The surface that the binder covers on its target, a response regulator receiver protein from Hyphomicrobiales, combines acidic loops with an exposed hydrophobic patch. Everything said here about structure and binding is inferred by computation; none of it is observed in an experiment.

Target sequence: MEVRARILIVEDEWLIAEDHAASLREAGYVVVGPVPSVKQALQAMENQEIDLALLDIQLWKEMSLPLAEHLKAKGVPFAFLSGYSDQKLPPDLSDREVIPKPVDAAFLAEAVARLCKHTG

Starting binder sequence, 89 residues: MSEIQKLREMIKKASKEQLLSLARVVLGGPAVGVDPELAEFVERQFKGSPARPLFERIVNAKSEKEQEELLEEAKRLILEILEKWEKRQ

Modelled complex:
């Protein structure tokens, strides 16, 4: 139990991504990324283990849905982050948690703790 | 050339009027005299970000000198973000 959970952040808005990463690092997590695209997220997953992913639904000119399907197939837990514009999720992903942005550091850390495979 | 590389080149060459137009876009104004995709990218990065106040100060600057200094700061920030995304692709 020496290693804290590894959280992948997939977010194309860089300053928000760094803010979320800093919040999770302060809470004791290891942050993978942040990365701005599905391609880079898949590359990060090939290079290291991921315990939980946080996915913005809408990235720059693409949706994160193909990555979400990949994570589901691998059994990696994940949640979506959603901005002002609601996004429609496919039925097979509609049971996943959607966290509205903006999200404060305490709320984000609590959501990650709840969603992580580790108990407590 | 990647889409991010195109946007970076546009920012490098942007006039002060174009940078000011981008600042207004961040605050909800129209994209005047700037590439629509560049405007969309800048708006997406900054509309809801902690750096939004920089753009408010640009639009509300009391002197041309102050505005020019803030525009250079905004240009550096936009370029820094584009470089970070480019290097992570």

On the target, the covered surface includes Asp12 and Glu13 in a loop, Trp14, Leu15 and Ile16 at the start of a helix, Asp56 at a strand end, and the loop from Gln58 to Lys61. Pro34, Pro36 and Gln40 line another edge. The binder meets this surface with two helices. Helix 3 supplies Glu37, Glu40, Phe41, Arg44, Gln45 and Phe46; helix 5 supplies Ile81, Lys84, Trp85 and Arg88, with Gln89 just beyond it. This starting design is the first current lead, and each candidate below is compared with the lead of its moment.

## Candidate 1: Gln45Ile/Phe46Arg

Both changes fall on helix 3 of the binder. Gln45 hydrogen-bonds through its side chain to the backbone of target Asp12 and Trp14, while Phe46 rests against target Leu15.

The Gln45Ile/Phe46Arg variant will presumably show much weaker predicted binding than the current lead, which stays in place. Neither new side chain has a reliable modelled position. Isoleucine cannot replace the side-chain hydrogen bonds and arginine puts charge beside a leucine, so either change, or both, may be responsible.

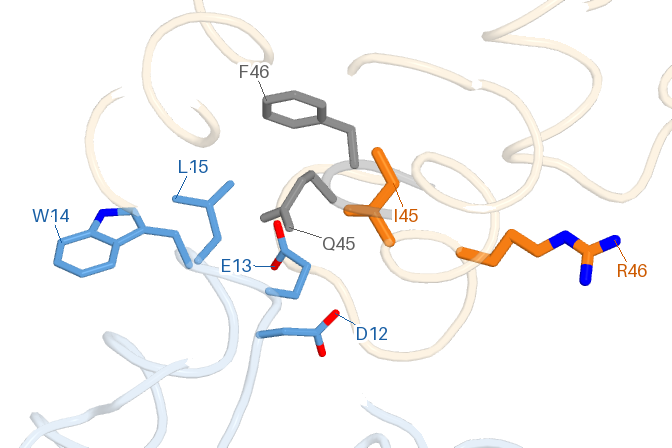
Close-up of Gln45Ile/Phe46Arg near target Asp12, Glu13, Trp14 and Leu15, with the old side chains in gray, the new ones in orange and the target residues in blue. In every panel, a dashed line is a polar contact in that particular model; the text counts only contacts that most of the models share.

## Candidate 2: Arg44Leu

Arg44, also on helix 3, forms salt bridges with target Asp12, Glu13 and Asp56. It also lies against Glu13 and Trp60 and hydrogen-bonds to the backbone of Gln58.

For Arg44Leu, relative to the current lead, predicted binding deteriorates sharply, and the change is dropped. The model gives Leu44 no dependable placement. The likely reason is charge: leucine cannot pair with the target's acidic residues.

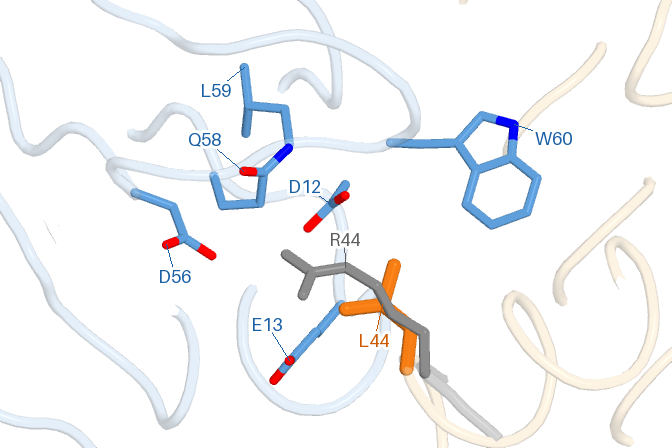
Close-up of Arg44Leu beside target Asp12, Glu13, Asp56, Gln58, Leu59 and Trp60.

## Candidate 3: Leu7Ile

Leu7 sits on helix 1 of the binder and has no lasting contact with the target.

The Leu7Ile variant, set against the current lead, is predicted to be a roughly equivalent binder of the target. The lead is kept. Ile7 makes no lasting contact either, which fits the small effect: one aliphatic side chain replaces another of the same size away from the main interface.

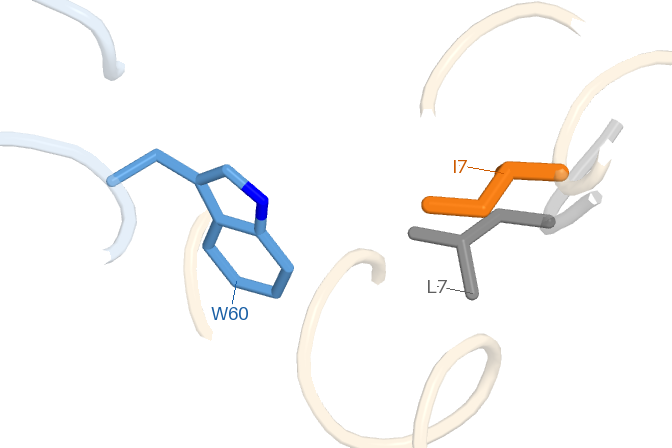
Close-up of Leu7Ile, with target Trp60 drawn.

## Candidate 4: Trp85Asn

Trp85 on helix 5 lies against target Asp12, Trp14 and Pro36, and its side chain hydrogen-bonds to the backbone of Asp12.

The binder carrying Trp85Asn is predicted to underperform the current lead by a wide margin, so tryptophan is retained. Asn85 cannot be placed with confidence. Asparagine is polar but much smaller, and the loss of a broad aromatic surface next to Trp14 and Pro36 probably accounts for the drop.

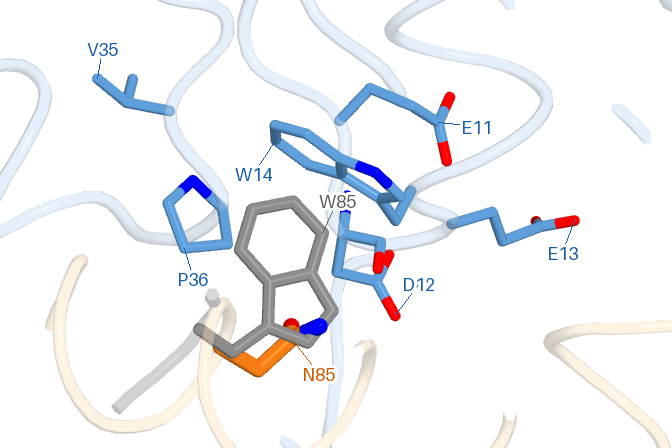
Close-up of Trp85Asn near target Glu11, Asp12, Glu13, Trp14, Val35 and Pro36.

## Candidate 5: Glu37Phe

Glu37 is on helix 3, where it lies alongside target Lys61 and forms a salt bridge with it.

Under Glu37Phe, the predicted affinity of this binder hardly moves, and the lead is unchanged. Phe37 gives up the salt bridge but contacts both Trp60 and Lys61. The added aromatic contact may roughly offset the lost charge pairing.

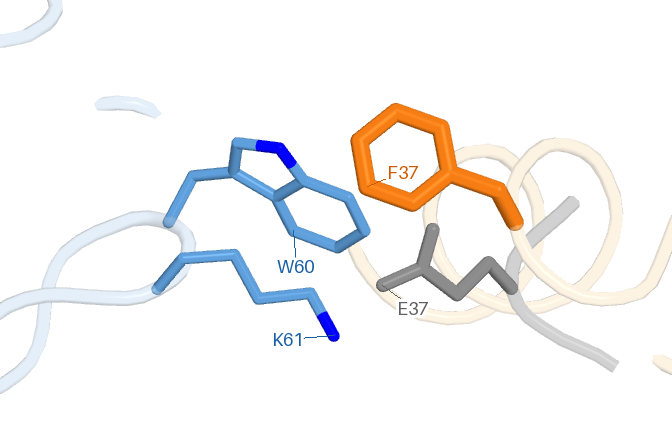
Close-up of Glu37Phe beside target Trp60 and Lys61.

## Candidate 6: Glu40Lys

Glu40, one helical turn after position 37, rests against target Trp60. The change reverses its charge.

Taken alone, the Glu40Lys variant may well bind the target about as tightly as the current lead, by prediction, and it is not carried forward. Lys40 still lies against Trp60. That shared contact suggests that a negative charge is not essential here.

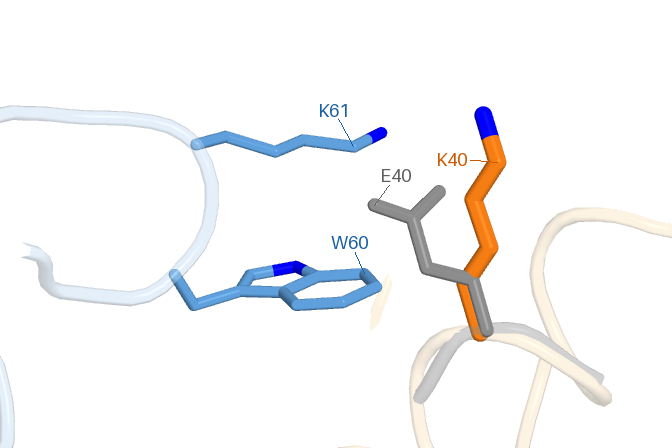
Close-up of Glu40Lys beside target Trp60 and Lys61.

## Candidate 7: Gln45His/Phe46Tyr

This pair returns to two neighbouring helix 3 positions. In the current lead, Gln45 hydrogen-bonds to the backbone of target Asp12 and Trp14, and Phe46 covers Leu15.

The Gln45His/Phe46Tyr variant will presumably show far weaker predicted binding than the current lead, which remains. The modelled positions of His45 and Tyr46 are both uncertain. Histidine differs from glutamine in shape, and tyrosine brings a hydroxyl group towards a hydrophobic contact; which matters more cannot be told from the pair.

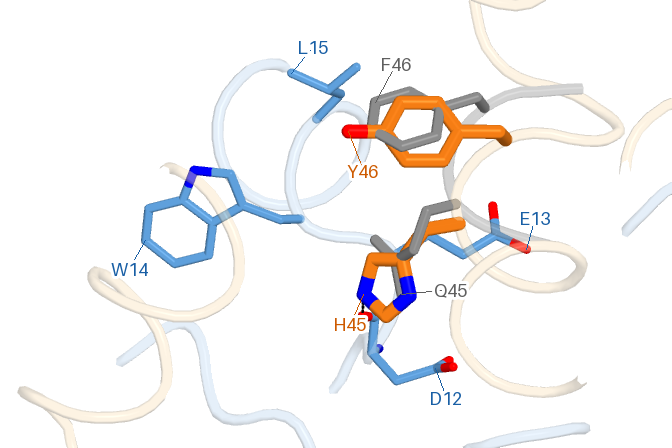
Close-up of Gln45His/Phe46Tyr near target Asp12, Glu13, Trp14 and Leu15.

## Candidate 8: Glu40Thr/Leu77Asn

Glu40 rests against target Trp60 from helix 3. Leu77, on helix 5, has no lasting target contact in the current lead.

For Glu40Thr/Leu77Asn, relative to the current lead, predicted binding deteriorates, and neither change is kept. The model is unsure of both new side chains. Threonine offers less reach towards Trp60 and asparagine replaces a hydrophobic residue with a polar one, but their shares of the loss are unresolved.

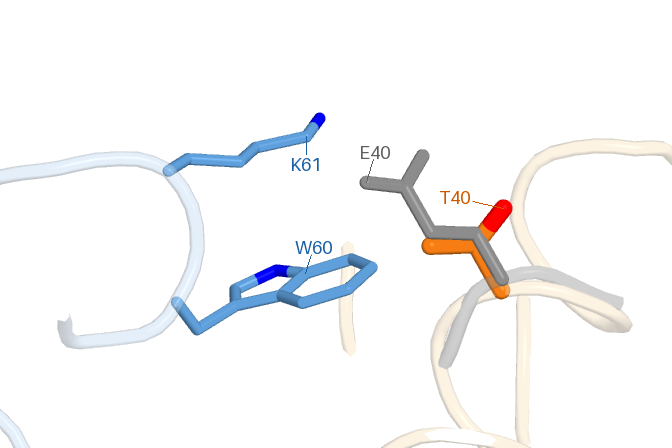
Close-up of the Glu40Thr change beside target Trp60 and Lys61.

## Candidate 9: Leu7Tyr

Leu7, on helix 1, again starts without a lasting contact with the target. Here it becomes a larger aromatic residue.

The Leu7Tyr variant, set against the current lead, is predicted to be a nearly equivalent binder of the target, and the lead stands. Tyr7 reaches target Trp60 only lightly. Such a marginal contact would plausibly add little.

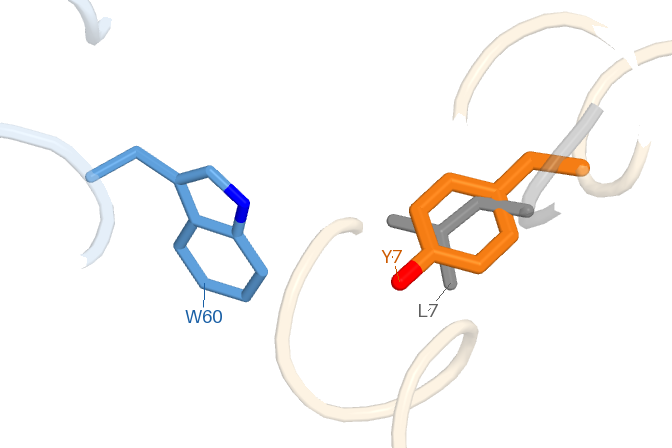
Close-up of Leu7Tyr, with target Trp60 drawn.

## Candidate 10: Glu3Tyr/Glu40Gln

Glu3, on helix 1, makes only slight contact with target Trp60 and Lys61. Glu40, on helix 3, lies against Trp60.

The binder carrying Glu3Tyr/Glu40Gln is predicted to underperform the current lead, so both glutamates remain. Neither Tyr3 nor Gln40 has a trustworthy position in the model. Both changes remove negative charge near Lys61, a possible cost, though the pair does not show which one matters.

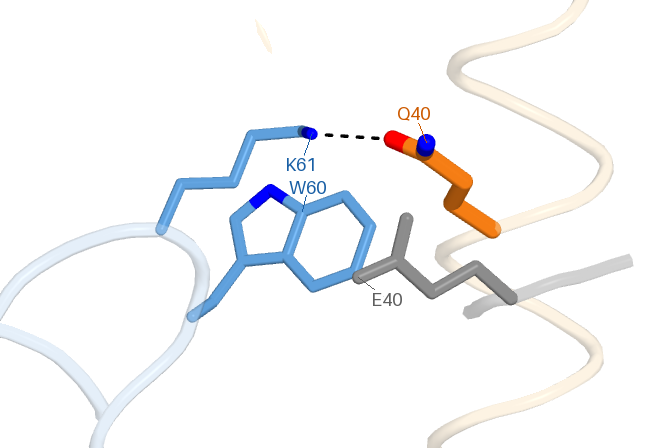
Close-up of the Glu40Gln change beside target Trp60 and Lys61.

## Candidate 11: Arg88Met

Arg88 lies near the end of helix 5. It rests against target Trp14, and its side chain hydrogen-bonds to the backbone of Pro34.

Under Arg88Met, the predicted affinity of this binder moves upward, and the variant becomes the current lead. Met88 touches both Trp14 and Pro36, while its own backbone hydrogen-bonds to Gln40. An uncharged, hydrophobic side chain probably suits this edge better than arginine does.

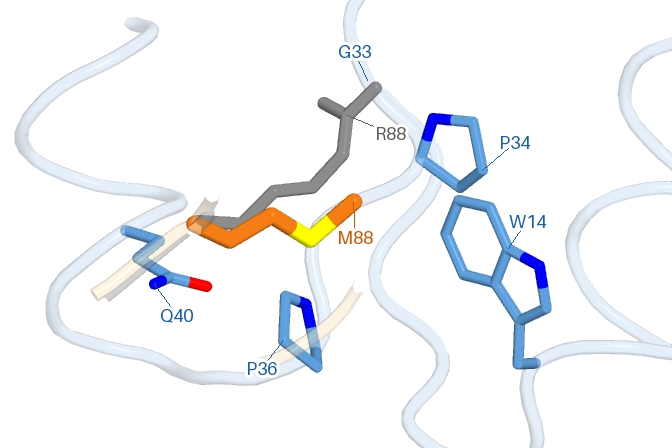
Close-up of Arg88Met near target Trp14, Gly33, Pro34, Pro36 and Gln40.

## Candidate 12: Gly48Pro/Gln89Arg

With Met88 in place, both changes fall in binder loops. Gly48 grazes target Ile16, and Gln89 has a similarly slight contact with target Gln40.

Taken alone, the Gly48Pro/Gln89Arg variant may well bind the target less tightly than the current lead, according to the prediction, and it is set aside. Pro48 grazes Glu13 as well as Ile16, Arg89 still only brushes Gln40, and Met88 gains contact with Val35. These contacts do not explain the loss.

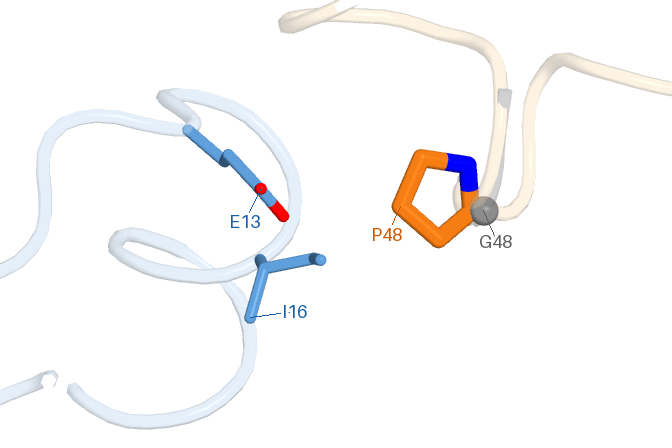
Close-up of the Gly48Pro change near target Glu13 and Ile16.

## Candidate 13: Lys84Ser

Lys84, on helix 5, lies against target Trp14. The change shortens the side chain and removes its charge.

The Lys84Ser variant is predicted to show stronger binding than the current lead, and it takes over that role with Met88 retained. Ser84 still touches Trp14. Neighbouring Trp85 gains contact with Trp14 but loses its hydrogen bond to the backbone of Asp12. The smaller residue may leave more room for aromatic contact.

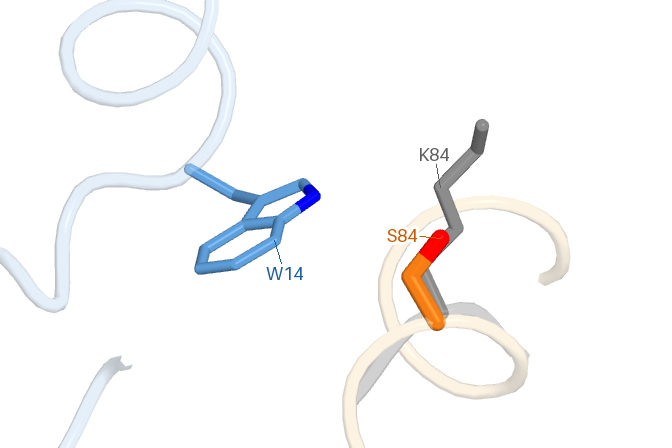
Close-up of Lys84Ser beside target Trp14.

## Candidate 14: Glu37Tyr/Met88Ile

Glu37 contacts target Lys61 and forms a salt bridge with it. Met88 now touches Trp14, Val35, Pro36 and Gln40, with a backbone hydrogen bond to Gln40.

For Glu37Tyr/Met88Ile, relative to the current lead, predicted binding improves, and both changes are carried forward with Ser84. Tyr37 contacts Trp60 and Lys61 and hydrogen-bonds to Trp60. Ile88 keeps Trp14, Pro36 and Gln40 but loses Val35 and the backbone hydrogen bond. Tyrosine's mix of aromatic surface and polarity may help, but the gain cannot be assigned to either change.

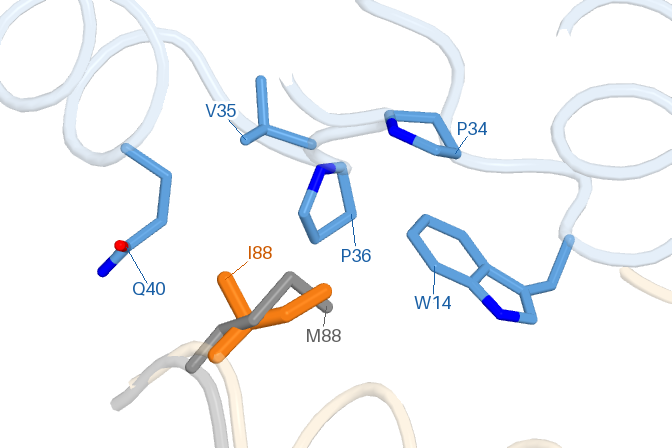
Close-up of the Met88Ile change near target Trp14, Pro34, Val35, Pro36 and Gln40.

## Candidate 15: Phe46Lys

Phe46 covers target Leu15 from helix 3. Here it changes without any alteration at Gln45.

The Phe46Lys variant, set against the current lead, is predicted to be a much weaker binder of the target, so phenylalanine stays. Lys46 has no well-defined modelled position. A charged side chain is a poor substitute for an aromatic one against leucine, which probably explains the loss.

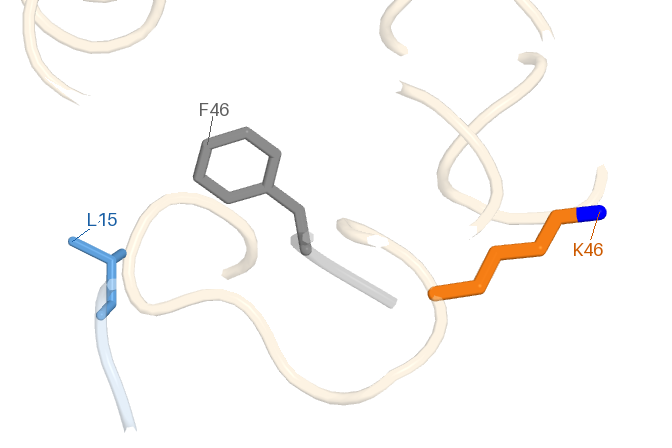
Close-up of Phe46Lys by target Leu15, with the variant laid onto the earlier design's pose.

## Candidate 16: Arg44Pro/Leu77Phe

In the current lead, Arg44 forms salt bridges with target Asp12 and Glu13, touches Glu13 and Trp60, and hydrogen-bonds to the backbone of Gln58. Leu77 now lies against Leu15.

The binder carrying Arg44Pro/Leu77Phe is predicted to underperform the current lead by a large margin, and neither change is adopted. Both new side chains lack a credible placement. Proline removes the positive charge and tends to disrupt helices, a plausible cause, but the contribution of Leu77Phe remains unknown.

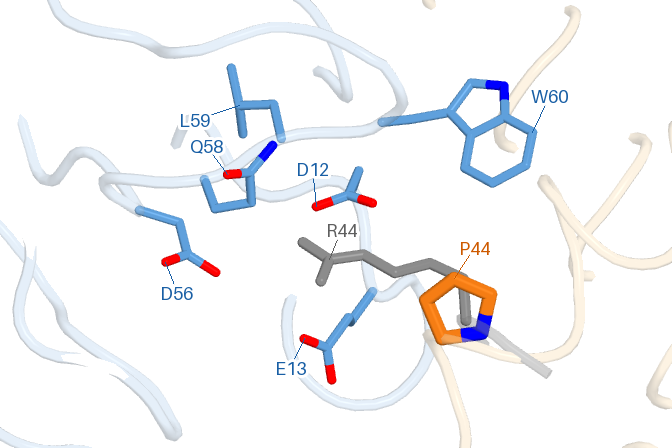
Close-up of the Arg44Pro change near target Asp12, Glu13, Asp56, Gln58, Leu59 and Trp60, with the variant laid onto the earlier design's pose.

## Candidate 17: Ile88Thr

Ile88, on helix 5, lies against target Trp14, Pro36 and Gln40. Threonine is similarly branched but more polar.

Under Ile88Thr, the predicted affinity of this binder moves sharply downward, and isoleucine is kept. Thr88 hydrogen-bonds to Gln40 through both backbone and side chain, yet it no longer touches Trp14 or Pro36. Trp85 also loses its contact with Trp14. The polar contacts apparently do not make up for the lost hydrophobic ones.

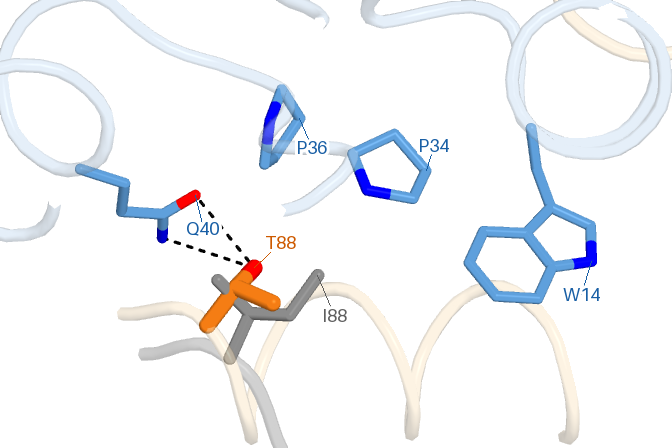
Close-up of Ile88Thr near target Trp14, Pro34, Pro36 and Gln40.

## The best design and what the target wants

The best design overall is the one from candidate 14. It differs from the start by Glu37Tyr, Lys84Ser and Arg88Ile, and is predicted to bind far better than the start.

Final binder sequence: MSEIQKLREMIKKASKEQLLSLARVVLGGPAVGVDPYLAEFVERQFKGSPARPLFERIVNAKSEKEQEELLEEAKRLILEILESWEKIQ

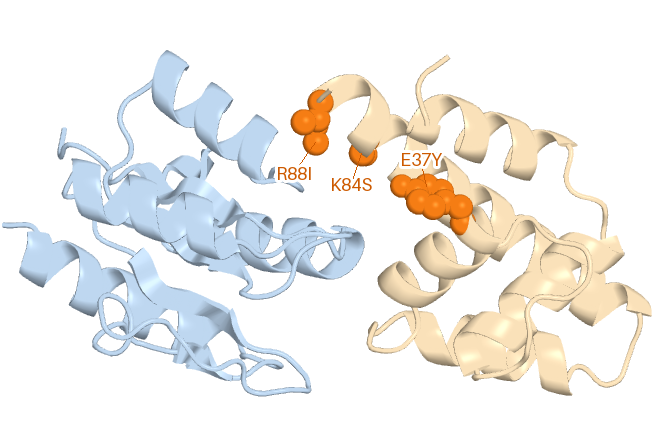
The whole final complex, with the target in pale blue, the binder in pale orange and the side chains that differ from the start as orange spheres.

The predictions favor a binder that answers two kinds of surface. Facing the acidic loops, position 44 wants arginine: leucine alone is costly, and proline fails in a pair. Facing target Trp14, Leu15 and Pro36, the binder wants hydrophobic and aromatic cover. Trp85 should not give way to small, polar asparagine, and Phe46 should not become lysine. Gln45 appears worth keeping for its hydrogen bonds, although it changes only together with Phe46.

Position 88 favors an uncharged hydrophobic residue. Methionine improves on arginine, and threonine is much worse than isoleucine; whether isoleucine beats methionine is unresolved. At position 84, small serine is preferred to lysine. Position 37 tolerates phenylalanine, while tyrosine appears only in a successful pair.

Position 40 accepts either glutamate or lysine against Trp60; threonine and glutamine accompany losses only in pairs, so their own effects remain open. Position 7 has little influence. Above all, the predictions advise against removing the charge at 44 or placing polar or charged side chains where the binder covers Trp14 and Leu15, with small Ser84 as the exception.